The target is a bacterial DUF736 domain-containing protein.

Target sequence: MANIGTFTAQNNGFTGTVRTLTLNVKARFIPCDKSSEHAPDFRIQTLGGYDIGAAWQKISQAERPYLSVTLDDPSFPATLYARLIEEENGKHQLIWSRSKPSA

Starting nanobody binder, numbered sequentially along the chain: EVQLVESGGGLVQPGGSLTLSCAASGSTSSNYITAWYRQAPGKKRELVAGIYASGIPFYMDSVKGRFTISRDNAKNSVYLQMNSLRAEDTAVYYCAAFRSYTDDEMYWGQGTLVTVSS

Co-folded model of the target and the binder:
Amino acid sequence: MANIGTFTAQNNGFTGTVRTLTLNVKARFIPCDKSSEHAPDFRIQTLGGYDIGAAWQKISQAERPYLSVTLDDPSFPATLYARLIEEENGKHQLIWSRSKPSA
Amino acid sequence: EVQLVESGGGLVQPGGSLTLSCAASGSTSSNYITAWYRQAPGKKRELVAGIYASGIPFYMDSVKGRFTISRDNAKNSVYLQMNSLRAEDTAVYYCAAFRSYTDDEMYWGQGTLVTVSS
């Protein structure tokens, strides 16, 4: 697992940067009006409005809230799976894993 | 040390509304994630909704659009407005507080019962 971004609260969502060895992209988590129980809670876009992913509110096995995040683009060799979690200073960290996170 | 006291539970008819409150004792409640959980008899405790220390609310699918969370830092309290209640919302509701996703320490209230029945 790796930390690939730091996000701060903004406009009922989050704004920050996704950074890996090949990525350095500013992004926003934008709240969605959830019309179905499987629809995402957030749409993730670059600052220019390009859709790059989505997020769903989940609970961990330790009963902690997190956002389950998928990021995808034709330039990616595979979908990026991550969790957005809150740390003690109110910063939200984007934690990547190789495989899709379970609950 | 954080102590949490829930209140506002009761009996309500389907389609009705209740407001739950979670009052925290302590000087630093705004530095905690505060969340509501619920447990119905014979079921696993589940997350309902909460508010991050950053002030961003979050809701599980089963309650989004019906429940609204708010925080009053002056009163050191978090409120859960429950609308359009259904029988499946019947449970003991607990508030909990913790500093971060990775923090081992969760502080729990004693719970308040919500019964949705005609």
């Amino acid at each position: 697992m790796a930390n690939i971004g730091t996000f701060t609260a903004q406009n009922n969502g989050f704004t920050g940067t996704v950074r890996t060895l090949t990525l350095n992209v500013k992004a926003r988590f934008i709240p969605c009006d959830k019309s179905s129980e499987h629809a995402p809670d957030f749409r993730i876009q670059t600052l220019g409005g390009y859709d790059i992913g989505a997020a769903w509110q989940k609970i961990s096995q330790a009963e902690r809230p997190y956002l389950s995040v998928t990021l995808d683009d034709p330039s990616f060799p595979a979908t990026l799976y991550a969790r957005l979690i809150e740390e003690e200073n109110g910063k939200h960290q984007l934690i990547w894993s190789r495989s899709k996170p379970s609950a | 040390e954080v102590q949490l006291v829930e209140s506002g539970g009761g009996l309500v008819q389907p389609g009705g509304s209740l407001t739950l409150s979670c009052a925290a004792s302590g000087s630093t409640s705004s530095n905690y994630i505060t969340a509501w959980y619920r447990q119905a008899p014979g079921k696993k405790r589940e997350l309902v909704a909460g508010i991050y220390a950053s002030g961003i609310p979050f809701y599980m699918d089963s309650v989004k659009g019906r429940f609204t969370i708010s925080r009053d830092n002056a009163k050191n309290s978090v409120y859960l407005q429950m609308n359009s209640l259904r029988a499946e919302d019947t449970a003991v509701y607990y508030c909990a507080a913790f500093r971060s996703y990775t923090d081992d320490e969760m502080y729990w209230g004693q719970g308040t019962l919500v019964t949705v029945s005609s």

Every structure and change in binding here is a computed prediction of a variant's interface, not a measurement.

## Mutant 1: S29V, F98Y, T102S

In the binder's CDR3, Phe98 rests against target Arg64 and Pro65, and Thr102 hydrogen-bonds to target Glu87. Ser29 in CDR1 has no consistent contact. What do S29V, F98Y and T102S do together?

Prediction: The mutant outperforms the starting design in silico and becomes the template, the design on which further substitutions are made. Binder Tyr98 keeps only the Arg64 contact, Ser102 still bonds to Glu87, and Val29 has no lasting partner. In the framework, Leu47 gains a backbone hydrogen bond to target Glu63, while Arg45 loses its salt bridge to it. No single substitution can be credited.

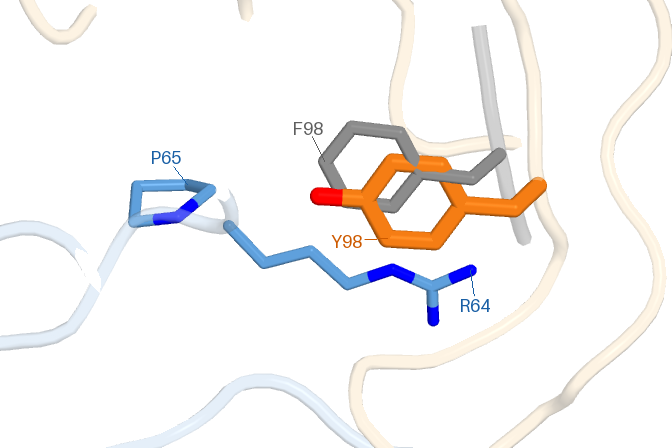
F98Y beside target Arg64 and Pro65, with the old side chain gray, the new one orange and target residues blue. Here and below, any dashes link polar atoms that lie close in one sampled model; the description keeps to bonds found in a majority of the models.

## Mutant 2: I56M

Ile56 in CDR2 lies against target Ala9, Asn12 and Phe14. How does the more flexible side chain of I56M fare?

Prediction: It performs about as well as the template, which is kept. Methionine touches target Asn12, Gly13, Phe14 and Phe42, suggesting that this largely nonpolar patch accepts more than one hydrophobic shape.

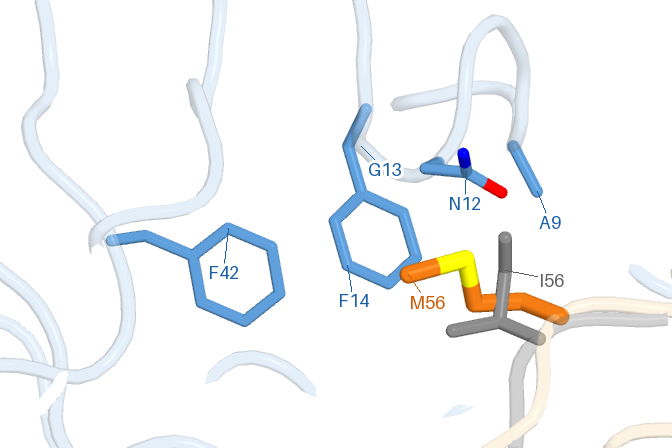
I56M with target Ala9, Asn12, Gly13, Phe14 and Phe42.

## Mutant 3: S54I

Ser54 in CDR2 hydrogen-bonds to target Glu86 through both backbone and side chain, bonds to target His92, and touches target Gly90. What follows from S54I?

Prediction: The mutant underperforms by a wide margin in silico and is dropped. It cannot be placed reliably on the target. Isoleucine has no hydroxyl to make the side-chain bonds, and its bulk probably crowds this polar spot.

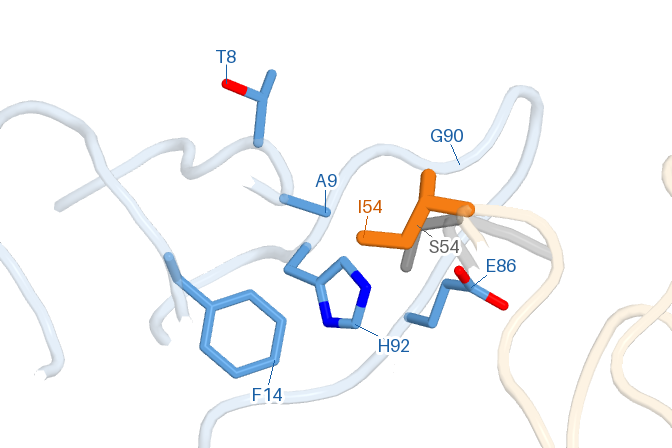
S54I laid onto the template's pose, with target Thr8, Ala9, Phe14, Glu86, Gly90 and His92.

## Mutant 4: I33L

Ile33 in CDR1 touches target Glu86. Does moving the side chain's branch point with I33L matter?

Prediction: Computed binding is essentially unchanged, and the template stays. Leucine contacts target Pro65 in place of Glu86, apparently an even trade.

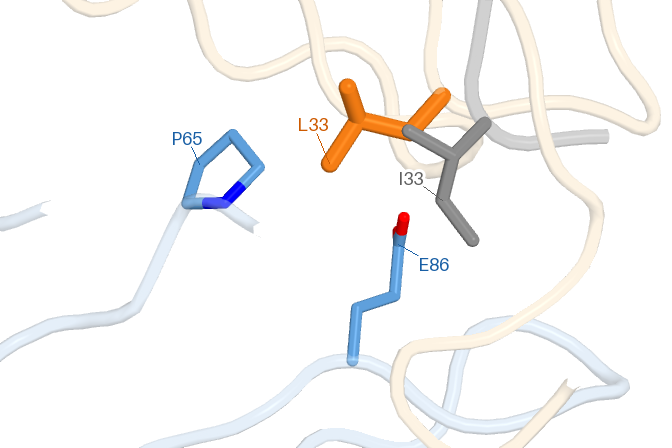
I33L near target Pro65 and Glu86.

## Mutant 5: Y52K

Tyr52 in CDR2 sits against target Pro65, Glu86 and His92. What happens when Y52K brings an amine near that glutamate?

Prediction: In silico the mutant underperforms severely, so tyrosine stays. No dependable bound arrangement emerges. Lysine's slender chain may be a poor replacement for a broad, flat group, even with an opposite charge nearby.

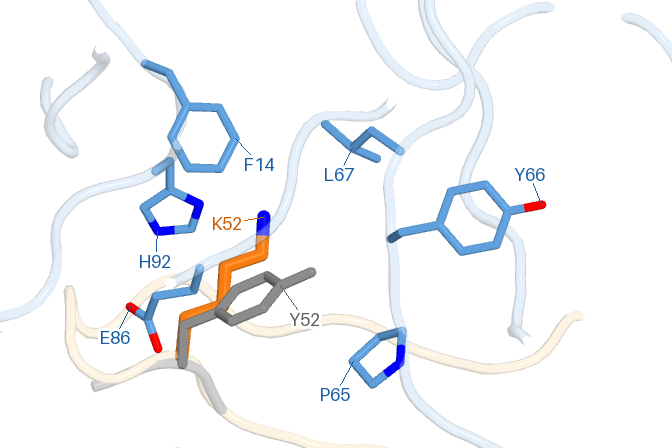
Y52K laid onto the template's pose, with target Phe14, Pro65, Tyr66, Leu67, Glu86 and His92.

## Mutant 6: S100H

Ser100 in CDR3 touches and hydrogen-bonds to target Glu87, and its backbone bonds to target Arg64. What is the effect of S100H?

Prediction: This mutant underperforms in silico and is set aside. Histidine touches and bonds to both target Glu87 and Glu88, but the backbone bond to Arg64 disappears. Accommodating the ring may pull the loop away from a better position.

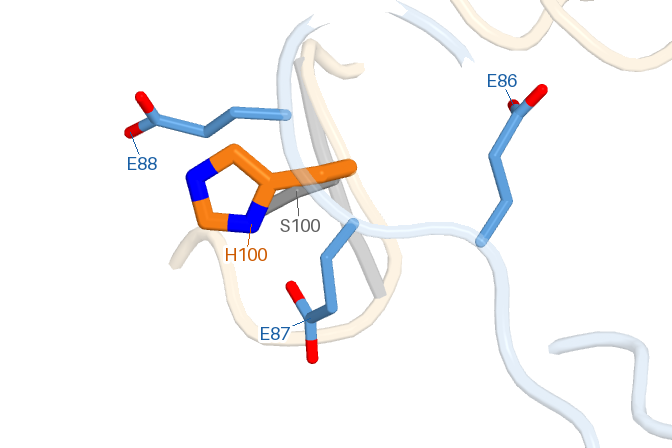
S100H with target Glu86, Glu87 and Glu88.

## Mutant 7: S54M

Binder Ser54 bonds to target Glu86 and His92 and lies beside target Gly90. How does the long, unbranched side chain of S54M do there?

Prediction: It underperforms heavily in silico, and serine is retained. Methionine reaches target Ala9, Phe14 and His92 but makes none of serine's hydrogen bonds. Together with S54I, this suggests that hydrophobic contact cannot replace a small hydrogen-bonding residue here.

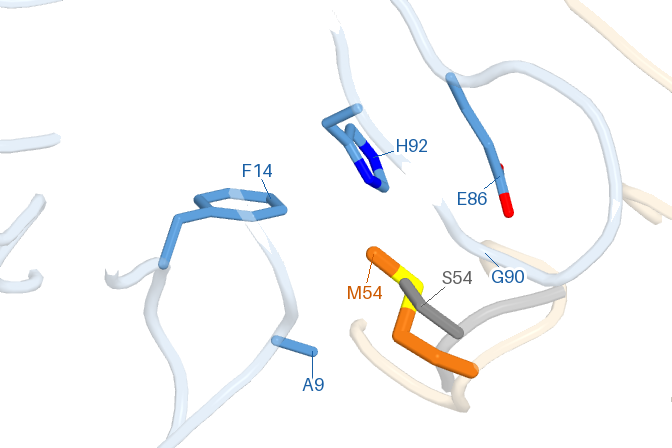
S54M among target Ala9, Phe14, Glu86, Gly90 and His92.

## Mutant 8: Y98E

Tyr98 in CDR3 leans on target Arg64. What does Y98E do by offering that arginine a negative charge?

Prediction: The template far outperforms this mutant in silico and is kept. The mutant's position on the target is too uncertain to assign contacts. Phenylalanine and tyrosine both lie against Arg64, so an aromatic surface probably matters more here than a complementary charge.

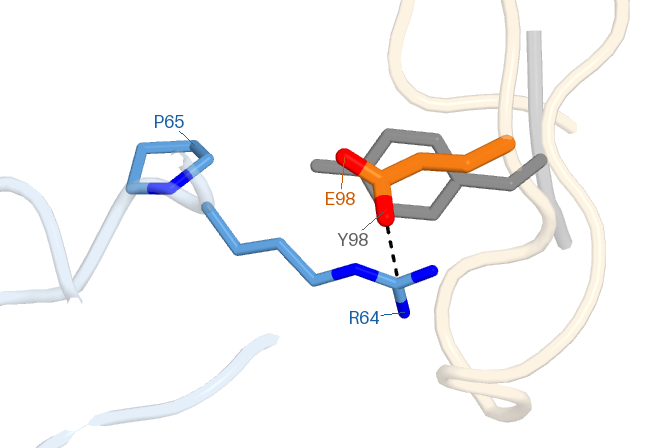
Y98E beside target Arg64 and Pro65.

## Mutant 9: A53N

Ala53 in CDR2 hydrogen-bonds to target Glu86 through its backbone. What comes of adding an amide with A53N?

Prediction: The mutant underperforms sharply in silico and is discarded. Asparagine keeps the backbone bond and touches target Gly90, but neighboring binder Ser54 loses its side-chain bonds to target Glu86 and His92. The larger residue probably dislodges its neighbor.

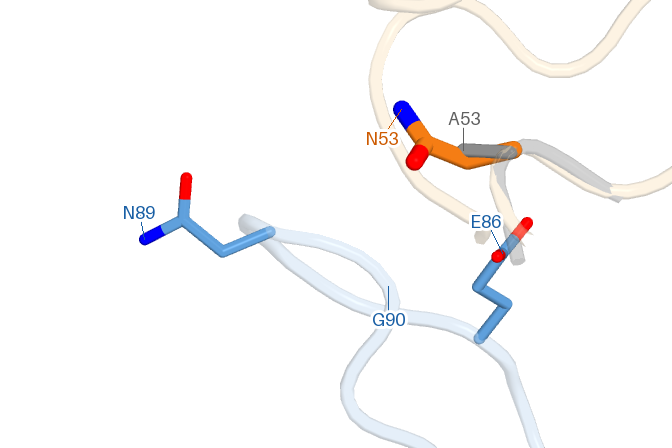
A53N with target Glu86, Asn89 and Gly90.

## Mutant 10: Y101D

Tyr101 in CDR3 nestles among target Arg64, Pro65, Tyr66 and Ile85 and hydrogen-bonds to target Arg83. Its backbone bonds to target Arg64 and Glu86. How does Y101D fare?

Prediction: It underperforms drastically in silico, with no trustworthy placement on the target, and is not kept. Aspartate is likely too short to fill the ring's space, and its charge would be costly to bury in a partly nonpolar site.

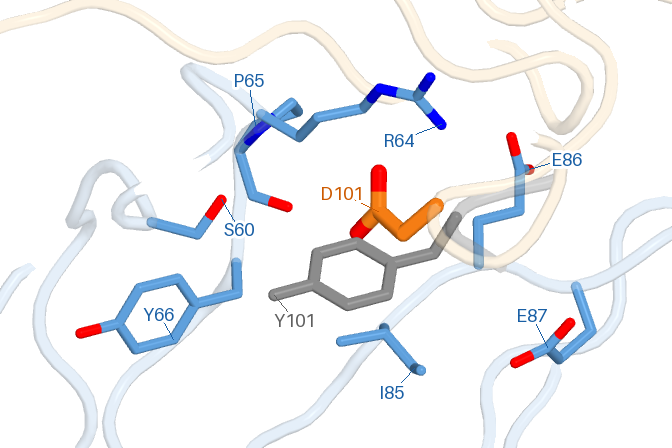
Y101D with target Ser60, Arg64, Pro65, Tyr66, Ile85, Glu86 and Glu87.

## Mutant 11: A53K

The backbone of binder Ala53 bonds to target Glu86, the first of a run of glutamates. What does the positive charge of A53K bring?

Prediction: Lysine underperforms alanine in silico, so the template stands. It keeps the backbone bond, rests on Glu86 and bonds to the backbone of target Glu87. As with A53N, however, binder Ser54 loses its side-chain bond to Glu86, which may outweigh these additions.

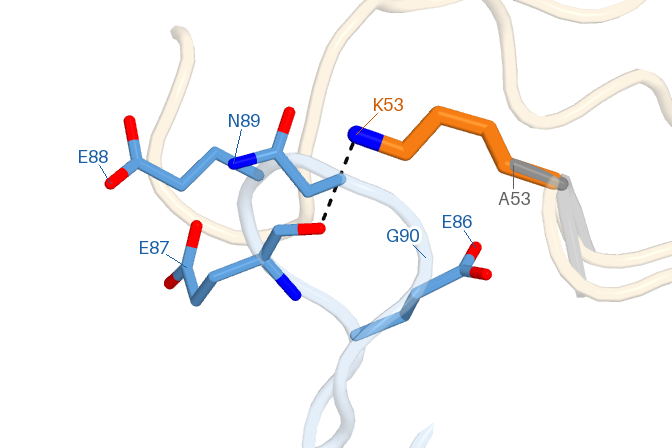
A53K alongside target Glu86, Glu87, Glu88, Asn89 and Gly90.

## Mutant 12: M106I

Met106 in CDR3 lies against target Arg64. What changes with the shorter, branched side chain of M106I?

Prediction: The mutant outperforms the template in silico and replaces it. Isoleucine touches the same arginine, so the contacts do not explain the gain. One possibility is that a stiffer side chain gives up less freedom in the complex.

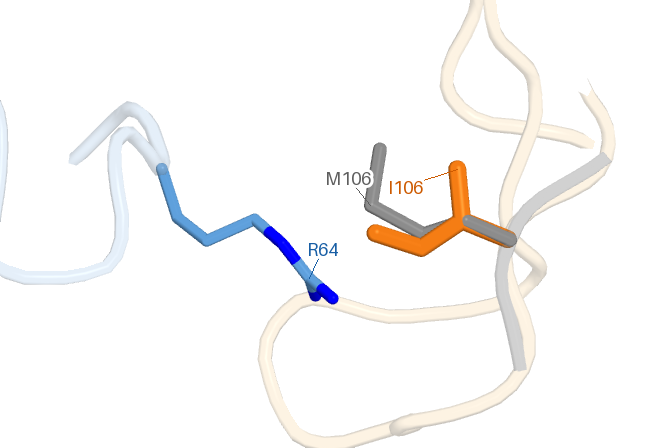
M106I beside target Arg64.

## Mutant 13: Y101S

Binder Tyr101 spans target Arg64, Pro65, Tyr66 and Ile85, with its hydroxyl bonded to target Arg83. What if Y101S keeps a hydroxyl but removes the ring?

Prediction: In silico this mutant underperforms, and tyrosine remains. Serine preserves the backbone bonds to target Arg64 and Glu86 and still touches Pro65, but loses Tyr66, Ile85 and Arg83. Binder Ser54 also loses its bonds to Glu86, so the ring may help seat CDR2 as well as CDR3.

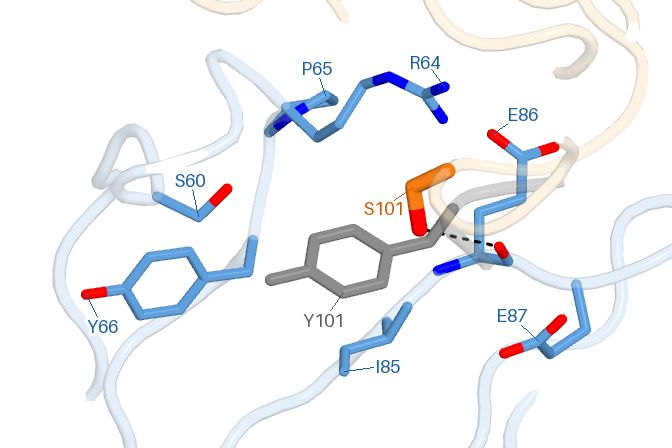
Y101S with target Ser60, Arg64, Pro65, Tyr66, Ile85, Glu86 and Glu87.

## Mutant 14: Y52R

Binder Tyr52 contacts target Pro65, Glu86 and His92. How does Y52R compare?

Prediction: The mutant is roughly level with the template in silico and is not adopted. Arginine lies against target Phe14 and Glu86 and hydrogen-bonds to target Gln57, while binder Ser54 loses its bonds to Glu86. The new contacts may offset that loss, with the flat guanidinium group standing in for a ring as lysine's amine cannot.

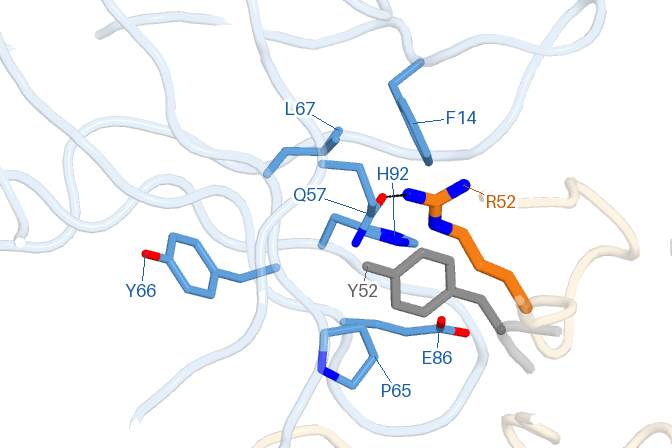
Y52R among target Phe14, Gln57, Pro65, Tyr66, Leu67, Glu86 and His92.

## Mutant 15: S102P

Ser102 in CDR3 hydrogen-bonds to target Glu87. What results from constraining the loop with S102P?

Prediction: The mutant greatly underperforms in silico and is dropped. Proline finds no consistent partner and the binder shifts on the target, with framework Tyr37 no longer resting on target Glu63, nor binder Leu47 on target Pro65. Proline lacks the hydroxyl shared by serine and threonine, and probably also distorts the backbone next to binder Tyr101.

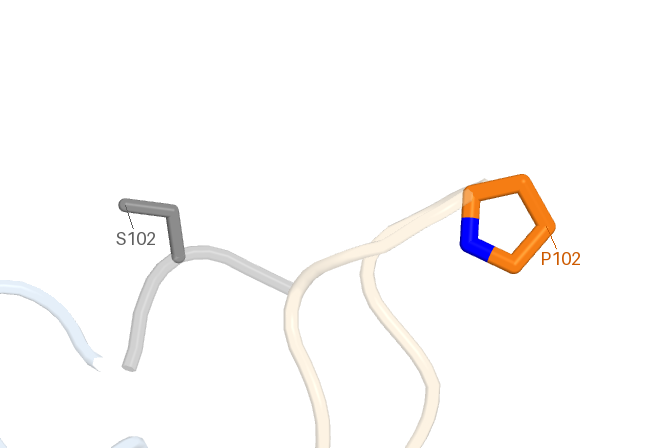
S102P with the template laid onto the mutant's pose and no target residue near enough to be drawn.

## Mutant 16: Y59F

Tyr59 in CDR2 only grazes target Gln57. What does removing its hydroxyl with Y59F do?

Prediction: Phenylalanine outperforms tyrosine in silico, and this mutant becomes the template. Its contact with Gln57 is just as marginal, so the interface offers no clear explanation.

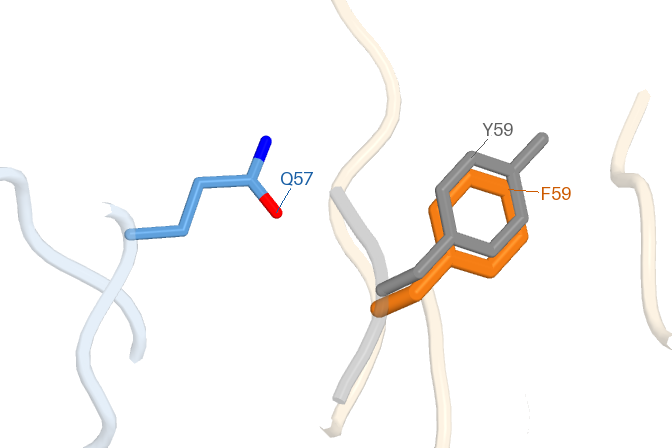
Y59F near target Gln57.

## Mutant 17: F59Y, Y101S, I106K

Binder Phe59 brushes target Gln57, and binder Ile106 rests on target Arg64. Binder Tyr101 engages target Arg64, Pro65, Tyr66, Arg83, Ile85 and Glu86. How do F59Y, Y101S and I106K fare in combination?

Prediction: Together they underperform by a large margin in silico, leaving the template in place. Binder Tyr59 still only skims Gln57. Binder Ser101 touches Ile85 and bonds to the backbones of Pro65 and Glu86, while binder Lys106 puts a positive charge against Arg64. Framework Leu47 loses contact with target Glu63 and Arg64. Tyr59 and Ser101 are each disfavored in single comparisons; repulsion from Lys106 may add to the cost, but its effect is not isolated.

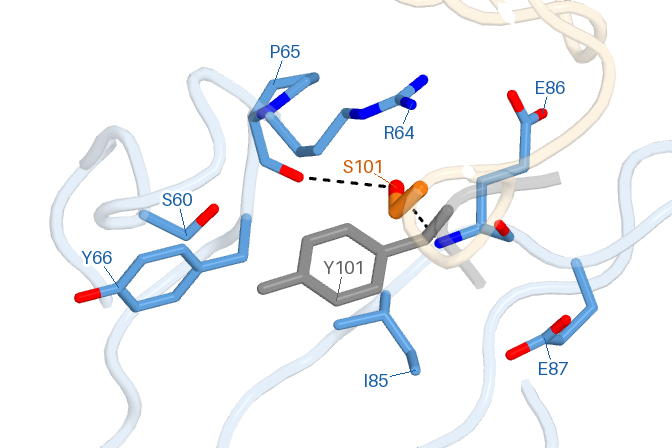
The Y101S substitution of this mutant, with target Ser60, Arg64, Pro65, Tyr66, Ile85, Glu86 and Glu87.

## The resulting design

The best design is mutant 16, which carries S29V, Y59F, F98Y, T102S and M106I. It far outperforms the starting design in silico, and its interface is predicted with confidence.

Final sequence: EVQLVESGGGLVQPGGSLTLSCAASGSTVSNYITAWYRQAPGKKRELVAGIYASGIPFFMDSVKGRFTISRDNAKNSVYLQMNSLRAEDTAVYYCAAYRSYSDDEIYWGQGTLVTVSS

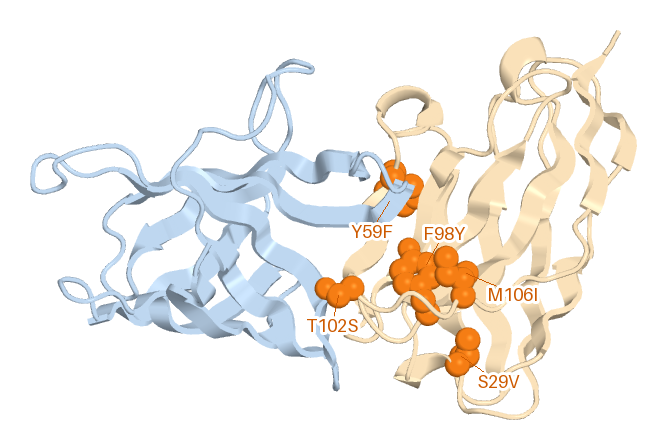
The whole final complex, with the target pale blue, the binder pale orange and side chains that differ from the start as orange spheres.

## What this target wants

The predictions favor a binder that holds target Arg64 and Pro65 together with the strand bearing Ile85, Glu86 and Glu87. In CDR3, that means tyrosine at 101, an aromatic ring at 98, small hydroxyl-bearing residues at 100 and 102, and isoleucine over methionine at 106. In CDR2, they favor alanine at 53 and serine at 54, preserving the hydrogen bonds to target Glu86 and His92, and a flat group, tyrosine or arginine, at 52. Phenylalanine is preferred at binder position 59 for unclear reasons, while positions 33 and 56 tolerate the similar hydrophobic residues tried. Framework Tyr37 and Leu47 also contact the target around Glu63, though neither is varied.

The predictions argue against bulk at binder positions 53, 54 and 100, acidic residues at 98 and 101, serine at 101, lysine at 52 and proline at 102. An opposite charge or an added contact does not by itself improve predicted binding, especially when it displaces a well-seated ring or an existing hydrogen bond.